Interviewer: What chemical problem does this site pose?

Designer: The target, the molybdopterin synthase sulfur carrier subunit from a Euryarchaeota archaeon, offers an exposed strand edge beside hydrophobic side chains and scattered charges. A binder has to pair with that backbone and cover the greasy surface while accommodating the charges. The structures here are models, so every effect on binding is a prediction.

Interviewer: The target sequence is: MGEDSEYHRAIKVKLLLFGSIAEIFGRKNLEVAVEYGTTVNQLISRFHLSDKILSGIKIAVEGQIIDDLDIQLRDSSEIALMPPFSGG

The starting binder, our first reference, is: GASFLATKDNVKDVAKLVLAEAKRLSGSDDWSVEVFQNDLITILTVNFKGDEWSFVLPVEDEVEFNVEADGDDTVIVSMIHKGRIIPVPFKVN

The two are predicted to dock like this:
Amino acid sequence: MGEDSEYHRAIKVKLLLFGSIAEIFGRKNLEVAVEYGTTVNQLISRFHLSDKILSGIKIAVEGQIIDDLDIQLRDSSEIALMPPFSGG
Amino acid sequence: GASFLATKDNVKDVAKLVLAEAKRLSGSDDWSVEVFQNDLITILTVNFKGDEWSFVLPVEDEVEFNVEADGDDTVIVSMIHKGRIIPVPFKVN
């Protein structure tokens, strides 16, 4: 068997939510059902957050901050959404 | 199986219907379906024996929740929106 037996199953991704983003969701963690083949950009767009909120966030996949939002998610991926930090 | 139409205005009632249908199809009471909702987001979360999945609903649109048996051992809870389906299987036997 060279592939999953459930060809239409959803995948589960774990969101880690920080700061003001956690306040919006009311929780620090969320396990979200998404279609197989969903990209990071598609996942973020499902939250219907304003462009102002989205333009300032940092996104990490499996602990690595990413710039390419077209990365395809895998089942059990951990995605961190972090509000912008002031200064540096 | 059954389908239910949900918006942010009736999603708490739909959660009760999804819960009832999942229990009916599986013969198990080990389900919970909960809704988190504020002005920005609406989330419906299904849990069966600790296997927890959340569906994020569109803010100003209708979705369909479908609950169906798949064979003798699986209940599939799906959210359907604009022709796209998110089918979550729960092993119940």

Each step modifies the reference, the best design so far. What does F36D do, given that binder Phe36 lies against target Phe25 and Gly26?

Designer: Predicted binding is weaker. Asp36 forms a salt bridge with target Arg27, which apparently does not repay the lost aromatic packing here.

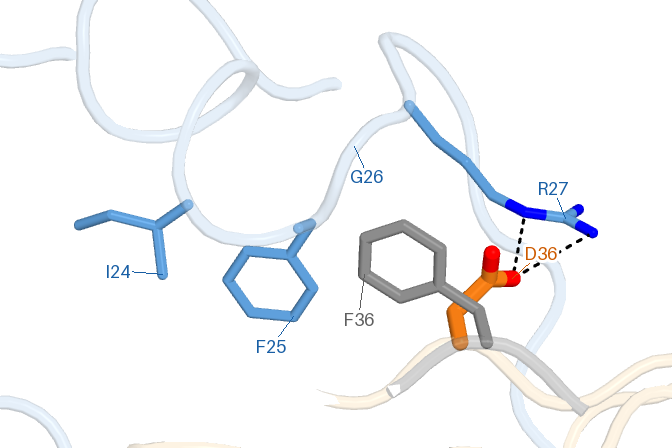
F36D near target Ile24, Phe25, Gly26 and Arg27, with the old side chain gray, the new one orange and target residues blue. The close-ups each come from a single predicted structure, whose polar contacts are dashed; the text follows the consensus of the predictions, so the two can differ.

Interviewer: And E60N, at a binder loop position with no lasting target contact?

Designer: Predicted binding is essentially unchanged. Asn60 also stays clear of the target, so the reference stands.

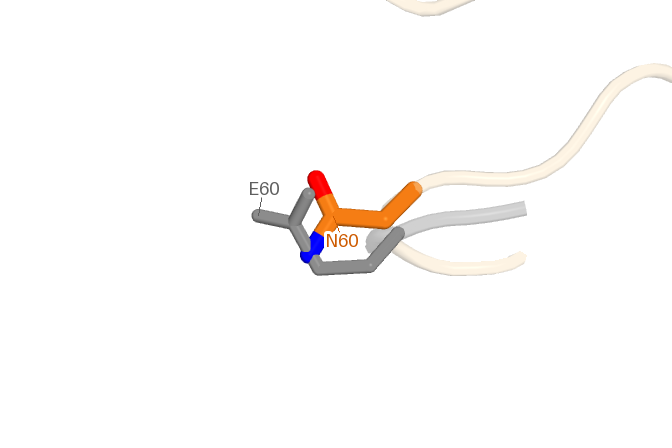
E60N, with no target residue near enough to draw.

Interviewer: Next is F36Y/I85T/I86Y. Besides Phe36, this replaces binder Ile85, which grazes target Glu35, and Ile86, which rests on target Ala33 and Val34.

Designer: The combination weakens predicted binding. Tyr36 keeps its packing and adds hydrogen bonds to the target backbone, while Thr85 has no steady contact. Tyr86 leaves target Ala33 to lie against Val34, Glu35 and Arg46. Its ring may be too bulky, but the three effects cannot be separated.

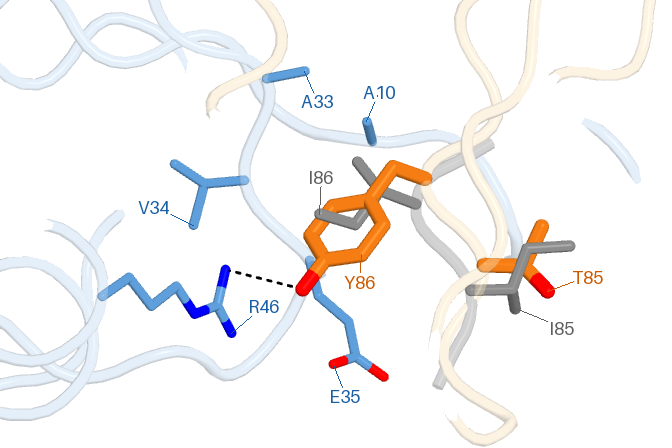
I86Y and I85T with target Ala10, Ala33, Val34, Glu35 and Arg46.

Interviewer: What about I86T alone, at that same contact?

Designer: Binding is predicted to stay about level. Thr86, beta-branched like isoleucine, still covers target Ala33 and Val34, so a compact side chain seems sufficient. We keep Ile86.

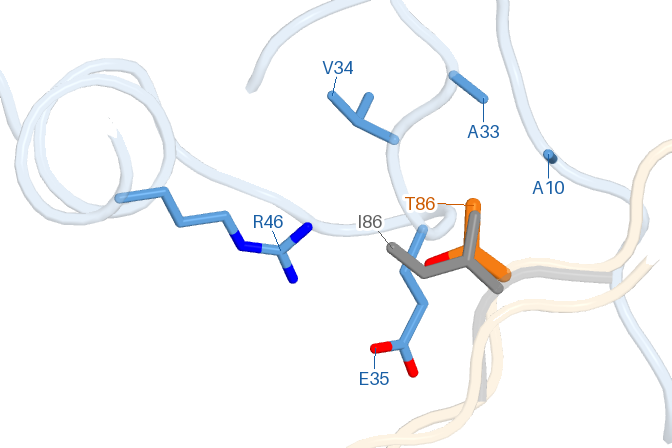
I86T beside target Ala10, Ala33, Val34, Glu35 and Arg46.

Interviewer: Now L17K/V33I/I85T. Binder Leu17, in the helix, and Val33, in strand 2, have no steady target contact, and Ile85 only brushes target Glu35.

Designer: Predicted binding is stronger, and this becomes the reference. Lys17 and Ile33 remain off the interface, and Thr85 still only brushes target Glu35. The contacts do not explain the gain, and no single substitution can claim it.

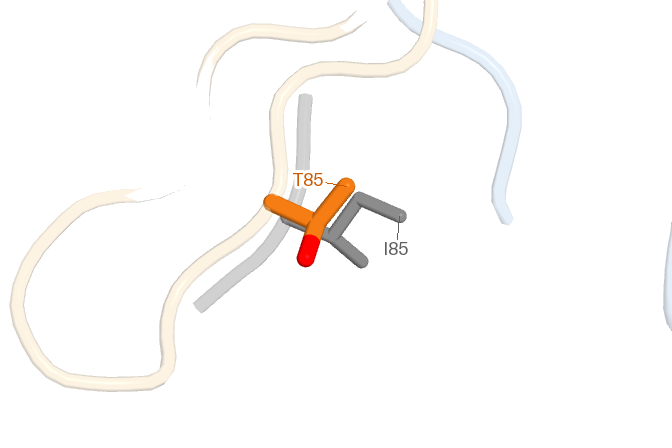
I85T, with no target residue within drawing range.

Interviewer: Consider I43V/V56H/P87M. Binder Ile43 touches target Leu30, and Val56 touches target Phe47. Pro87 sits against target Arg9 and Ala10, with a backbone hydrogen bond to the latter.

Designer: Predicted binding is much weaker. Val43 retains its contact, and His56 adds packing and a hydrogen bond at target Arg46. Met87 keeps the backbone bond but shifts its packing to target Tyr7, while binder Phe55 loses target Ala33. Losing proline's rigidity or putting a polar ring on a greasy patch could contribute.

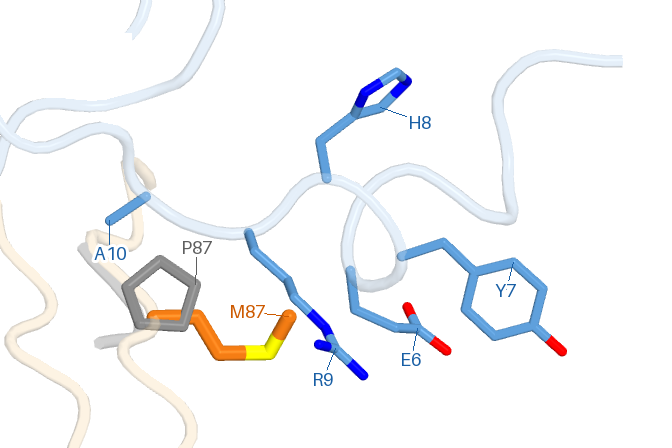
P87M alongside target Glu6 through Ala10.

Interviewer: Then S54Y/R84N/I86E? Binder Ser54 touches target Leu30 and pairs its backbone with target Glu31 and Ala33. Arg84 bridges to target Glu35, and Ile86 covers target Ala33 and Val34.

Designer: Here too predicted binding is far weaker. No reliable bound arrangement emerges, so new contacts cannot be described. Crowding the paired strands, removing a salt bridge and placing a charge on nonpolar surface are all plausible causes.

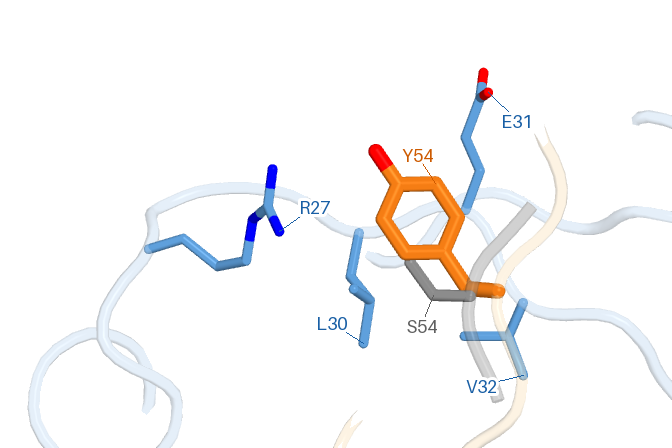
S54Y with target Arg27, Leu30, Glu31 and Val32.

Interviewer: F36D returns on the current reference, where Phe36 still meets target Phe25 and Gly26. What happens?

Designer: This time predicted binding hardly moves, and Phe36 stays. Asp36 again bridges to target Arg27. The cost of this trade seems to depend on the rest of the binder, though the contacts do not show why.

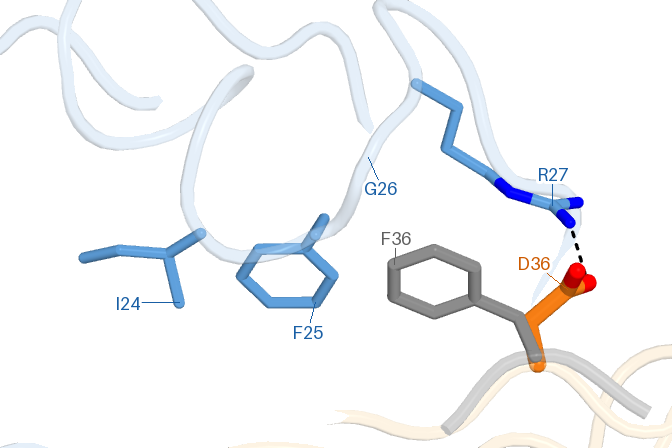
F36D beside target Ile24, Phe25, Gly26 and Arg27.

Interviewer: How about E52Q/F55D/I86M? Binder Glu52 has a backbone hydrogen bond to target Lys12 and a salt bridge to target Arg27. Phe55 and Ile86 both cover target Ala33.

Designer: The result is weaker predicted binding. Gln52 keeps only the backbone bond, Asp55 trades its packing for a bridge to target Arg46, and Met86 extends to that arginine. Some packing appears elsewhere, but binder Arg84 loses its bridge and Pro87 its packing on target Ala10. The losses probably outweigh the additions.

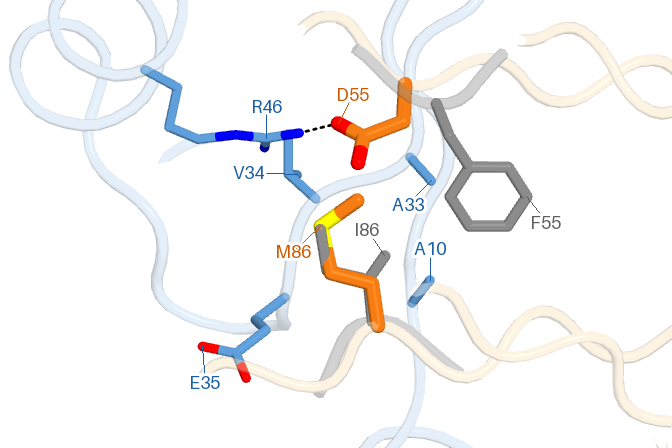
I86M and F55D with target Ala10, Ala33, Val34, Glu35 and Arg46.

Interviewer: Take L40I/N47D/V56I. Binder Leu40 leans on target Ile24, Asn47 has no steady partner, and Val56 meets target Phe47.

Designer: Predicted binding is comparable, so the reference holds. Ile40 keeps its contact, Asp47 finds none, and Ile56 additionally reaches target Val32 and Arg46. These hydrophobic swaps appear tolerated, but touching more residues brings no evident benefit.

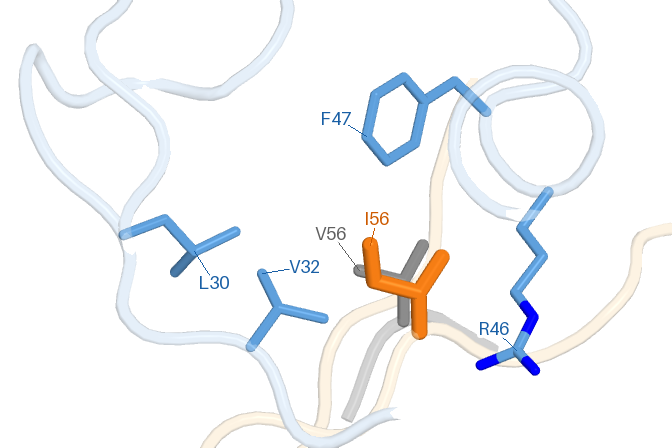
V56I among target Leu30, Val32, Arg46 and Phe47.

Interviewer: And V59P, in a binder loop where valine just skims target His48?

Designer: That strengthens predicted binding, and Pro59 joins the reference. It now sits against target His48. Proline restricts the backbone, so it may hold the loop in a shape suited to that contact.

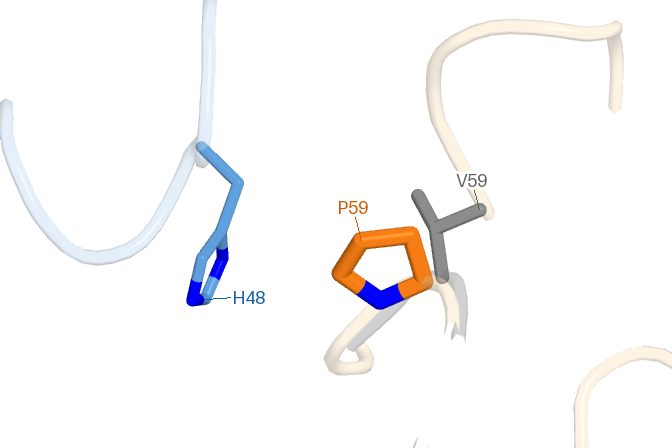
V59P next to target His48.

Interviewer: What does S54G do to the binder serine that touches target Leu30 and pairs with target Glu31 and Ala33?

Designer: Predicted binding becomes weaker. Gly54 preserves the backbone bonds but loses the packing, and a new bridge from binder Glu34 to target Arg27 does not compensate. Glycine's flexibility probably also suits the strand poorly.

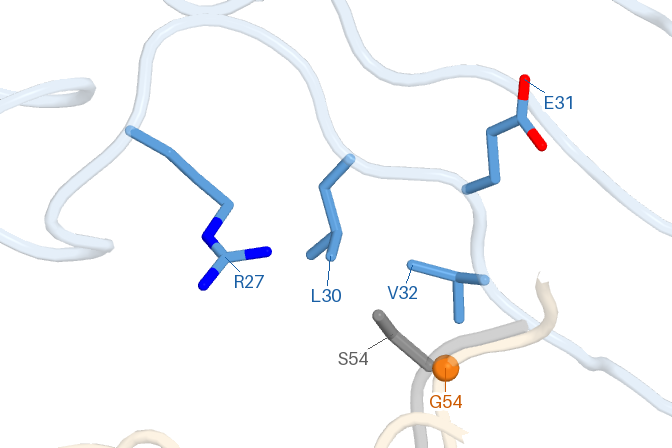
S54G near target Arg27, Leu30, Glu31 and Val32.

Interviewer: Now I43A. In this reference, binder Ile43 contacts both target Phe25 and Leu30.

Designer: Predicted binding is weaker by a wide margin. Ala43 reaches neither, and its neighbors rearrange: binder Phe36 leaves target Phe25, while Asn38 and Ile41 lose target Ile24, though other contacts form. Ile43 seems to support this whole hydrophobic cluster.

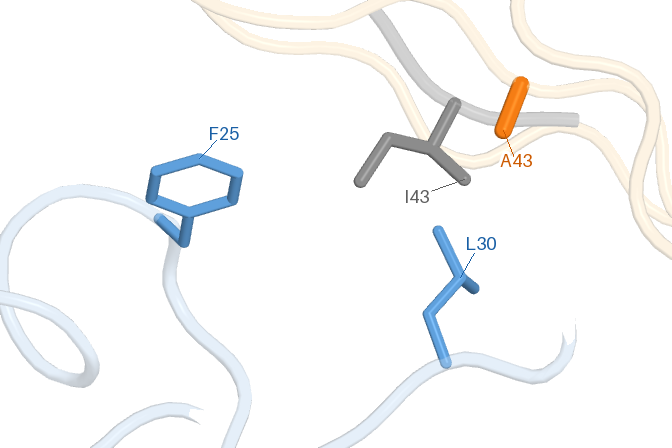
I43A facing target Phe25 and Leu30.

Interviewer: Next, F36H/L40F/D51G. Binder Phe36 covers target Phe25 and Gly26, Leu40 touches target Ile24, and Asp51 bridges to target Lys12.

Designer: Together they give weaker predicted binding. His36 touches target Phe25 and hydrogen-bonds to its backbone but gives up Gly26. Phe40 stays on target Ile24, which binder Ile41 loses, and Gly51 has no partner. Both the missing bridge and the altered packing could matter.

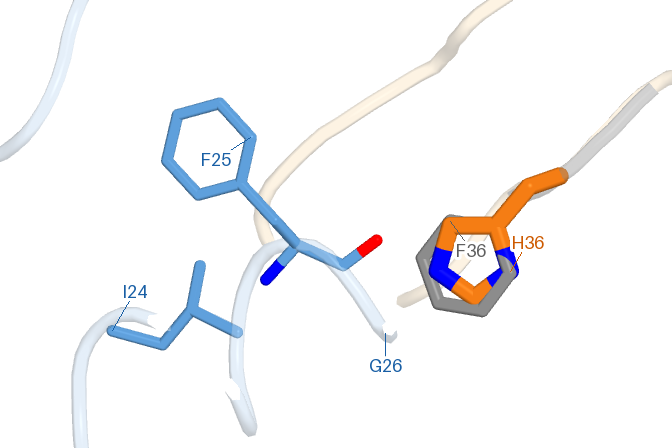
F36H with target Ile24, Phe25 and Gly26.

Interviewer: And E52D/D70G/I86V? Binder Glu52 and Asp70 bridge to target Arg27 and Arg9 respectively, and Ile86 lies on target Ala33 and Val34.

Designer: There is little change in predicted binding, and the reference stays. Both bridges vanish, but Asp52 keeps the backbone bond, Val86 keeps the packing, and binder Arg84 now leans on target Arg46. Those bridges look dispensable, perhaps because water competes for the charges.

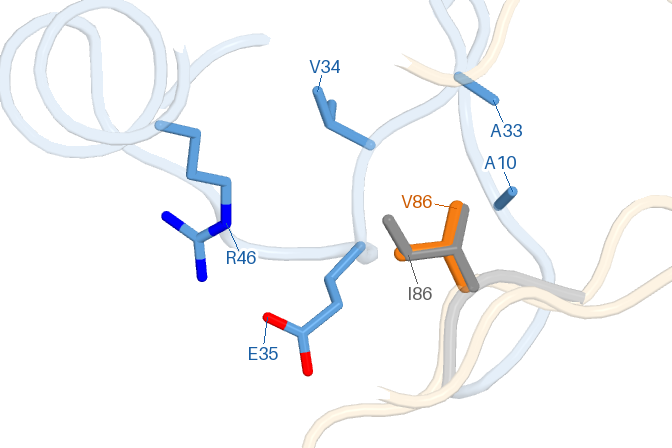
I86V near target Ala10, Ala33, Val34, Glu35 and Arg46.

Interviewer: What of I43L/D70Y/I76P? Binder Ile43 spans target Phe25 and Leu30, Asp70 bridges to target Arg9, and Ile76 grazes that arginine.

Designer: Predicted binding comes out weaker. Leu43 touches only target Leu30, and neither Tyr70 nor Pro76 holds a contact. Leucine's different branching may fit less well, but proline could also disturb binder strand 6.

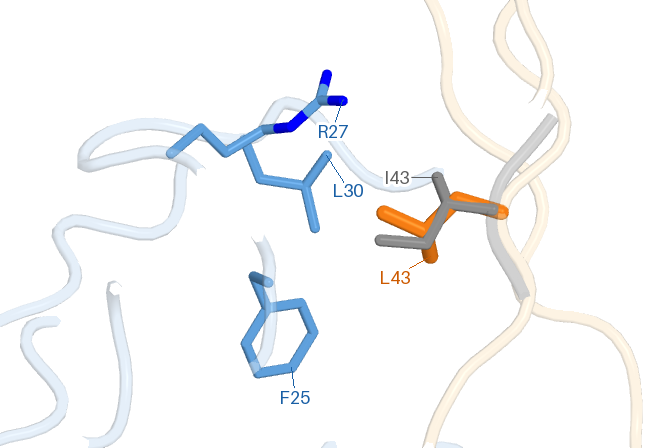
I43L with target Phe25, Arg27 and Leu30.

Interviewer: Consider R84K/I86Y/P89H, all in binder strand 7. Arg84 both touches and bridges to target Glu35, Ile86 covers target Ala33 and Val34, and Pro89 meets target Arg9.

Designer: This set is predicted to bind more weakly. Lys84 keeps only the bridge, His89 stays on target Arg9, and Tyr86 again abandons target Ala33 for Glu35 and Arg46. Binder Ile41 and Asp70 also lose contacts. Tyrosine is suspect again, though never tested alone.

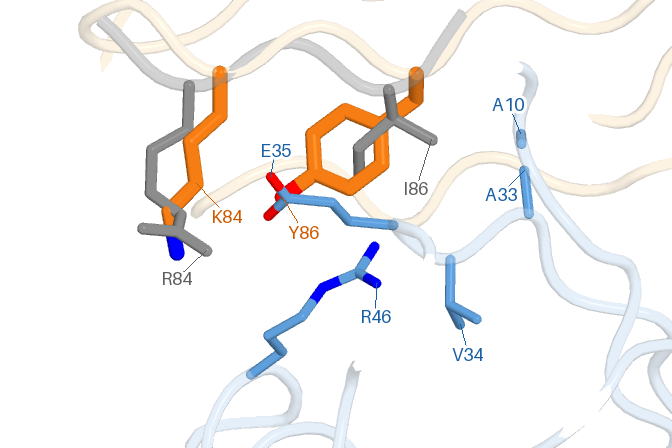
I86Y and R84K with target Ala10, Ala33, Val34, Glu35 and Arg46.

Interviewer: And P89F by itself, replacing the proline against target Arg9?

Designer: Predicted binding is much the same, so Pro89 remains. Phe89 takes over the contact while binder Asp70 loses its bridge, again suggesting that bridge contributes little.

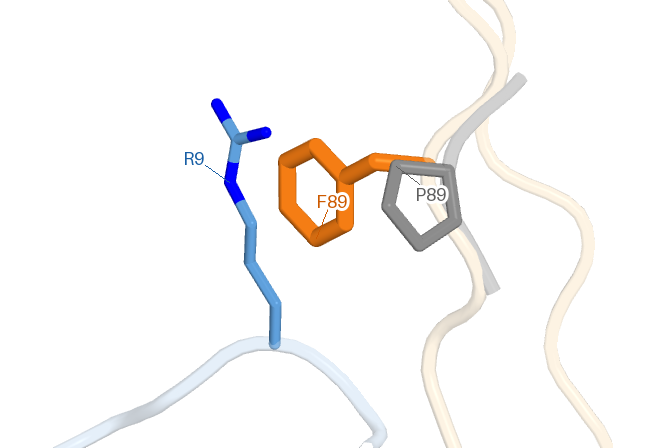
P89F beside target Arg9.

Interviewer: What about N38S/V56E/I76K? Binder Asn38 hydrogen-bonds to the backbone of target Ile24, Val56 rests on target Phe47, and Ile76 skims target Arg9.

Designer: Predicted binding is sharply weaker, and none is kept. Ser38 loses the hydrogen bond, Lys76 has no steady contact, and binder Asp70 loses its bridge. Glu56 bridges to target Arg46 but remains against Phe47, where shielding a charge from water may be costly.

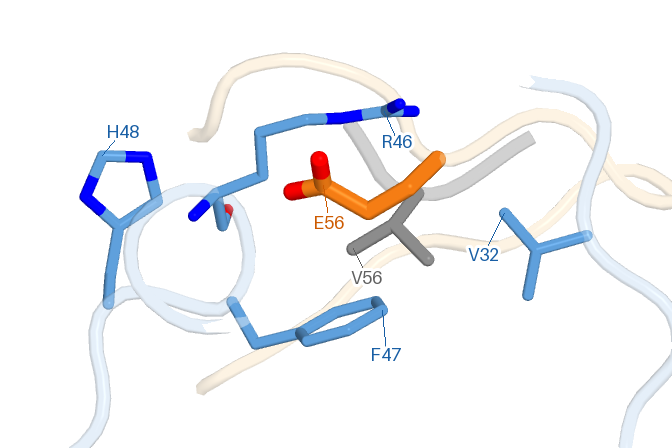
V56E among target Val32, Arg46, Phe47 and His48.

Interviewer: Which design comes out best overall?

Designer: The one carrying L17K/V33I/I85T/V59P, with a confidently modeled interface and much stronger predicted binding than the start: GASFLATKDNVKDVAKKVLAEAKRLSGSDDWSIEVFQNDLITILTVNFKGDEWSFVLPPEDEVEFNVEADGDDTVIVSMIHKGRTIPVPFKVN

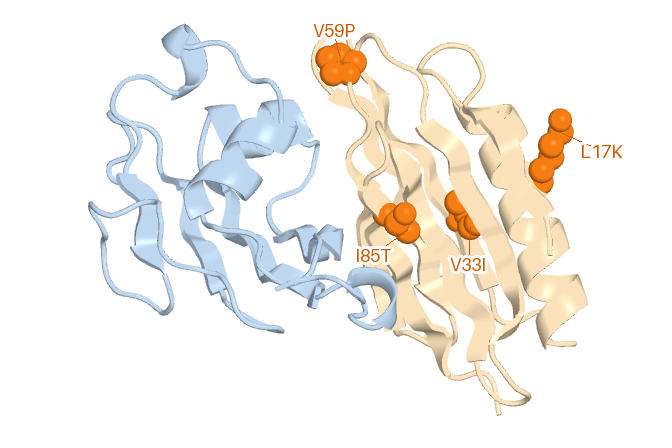
The final complex, target pale blue and binder pale orange, with side chains that differ from the start as orange spheres.

Interviewer: So what does this target want from a binder?

Designer: The predictions favor a strand paired with target Glu31 and Ala33, with serine over glycine at binder position 54, flanked by the aromatic Trp53 and Phe55. They favor Ile43 against target Phe25 and Leu30, and proline at 59 against target His48. Phe36 is a reasonable default, though aspartate matches it in one background.

Compact, branched side chains suit binder positions 56 and 86, and 89 accepts proline or phenylalanine. Evidence from combined substitutions tentatively supports keeping Asn38 and Pro87, and avoiding polar residues at 56 or bulk at 86. Above all, the predictions argue against stripping side chains from 43 or 54, and trading packing for a salt bridge never improves predicted binding here.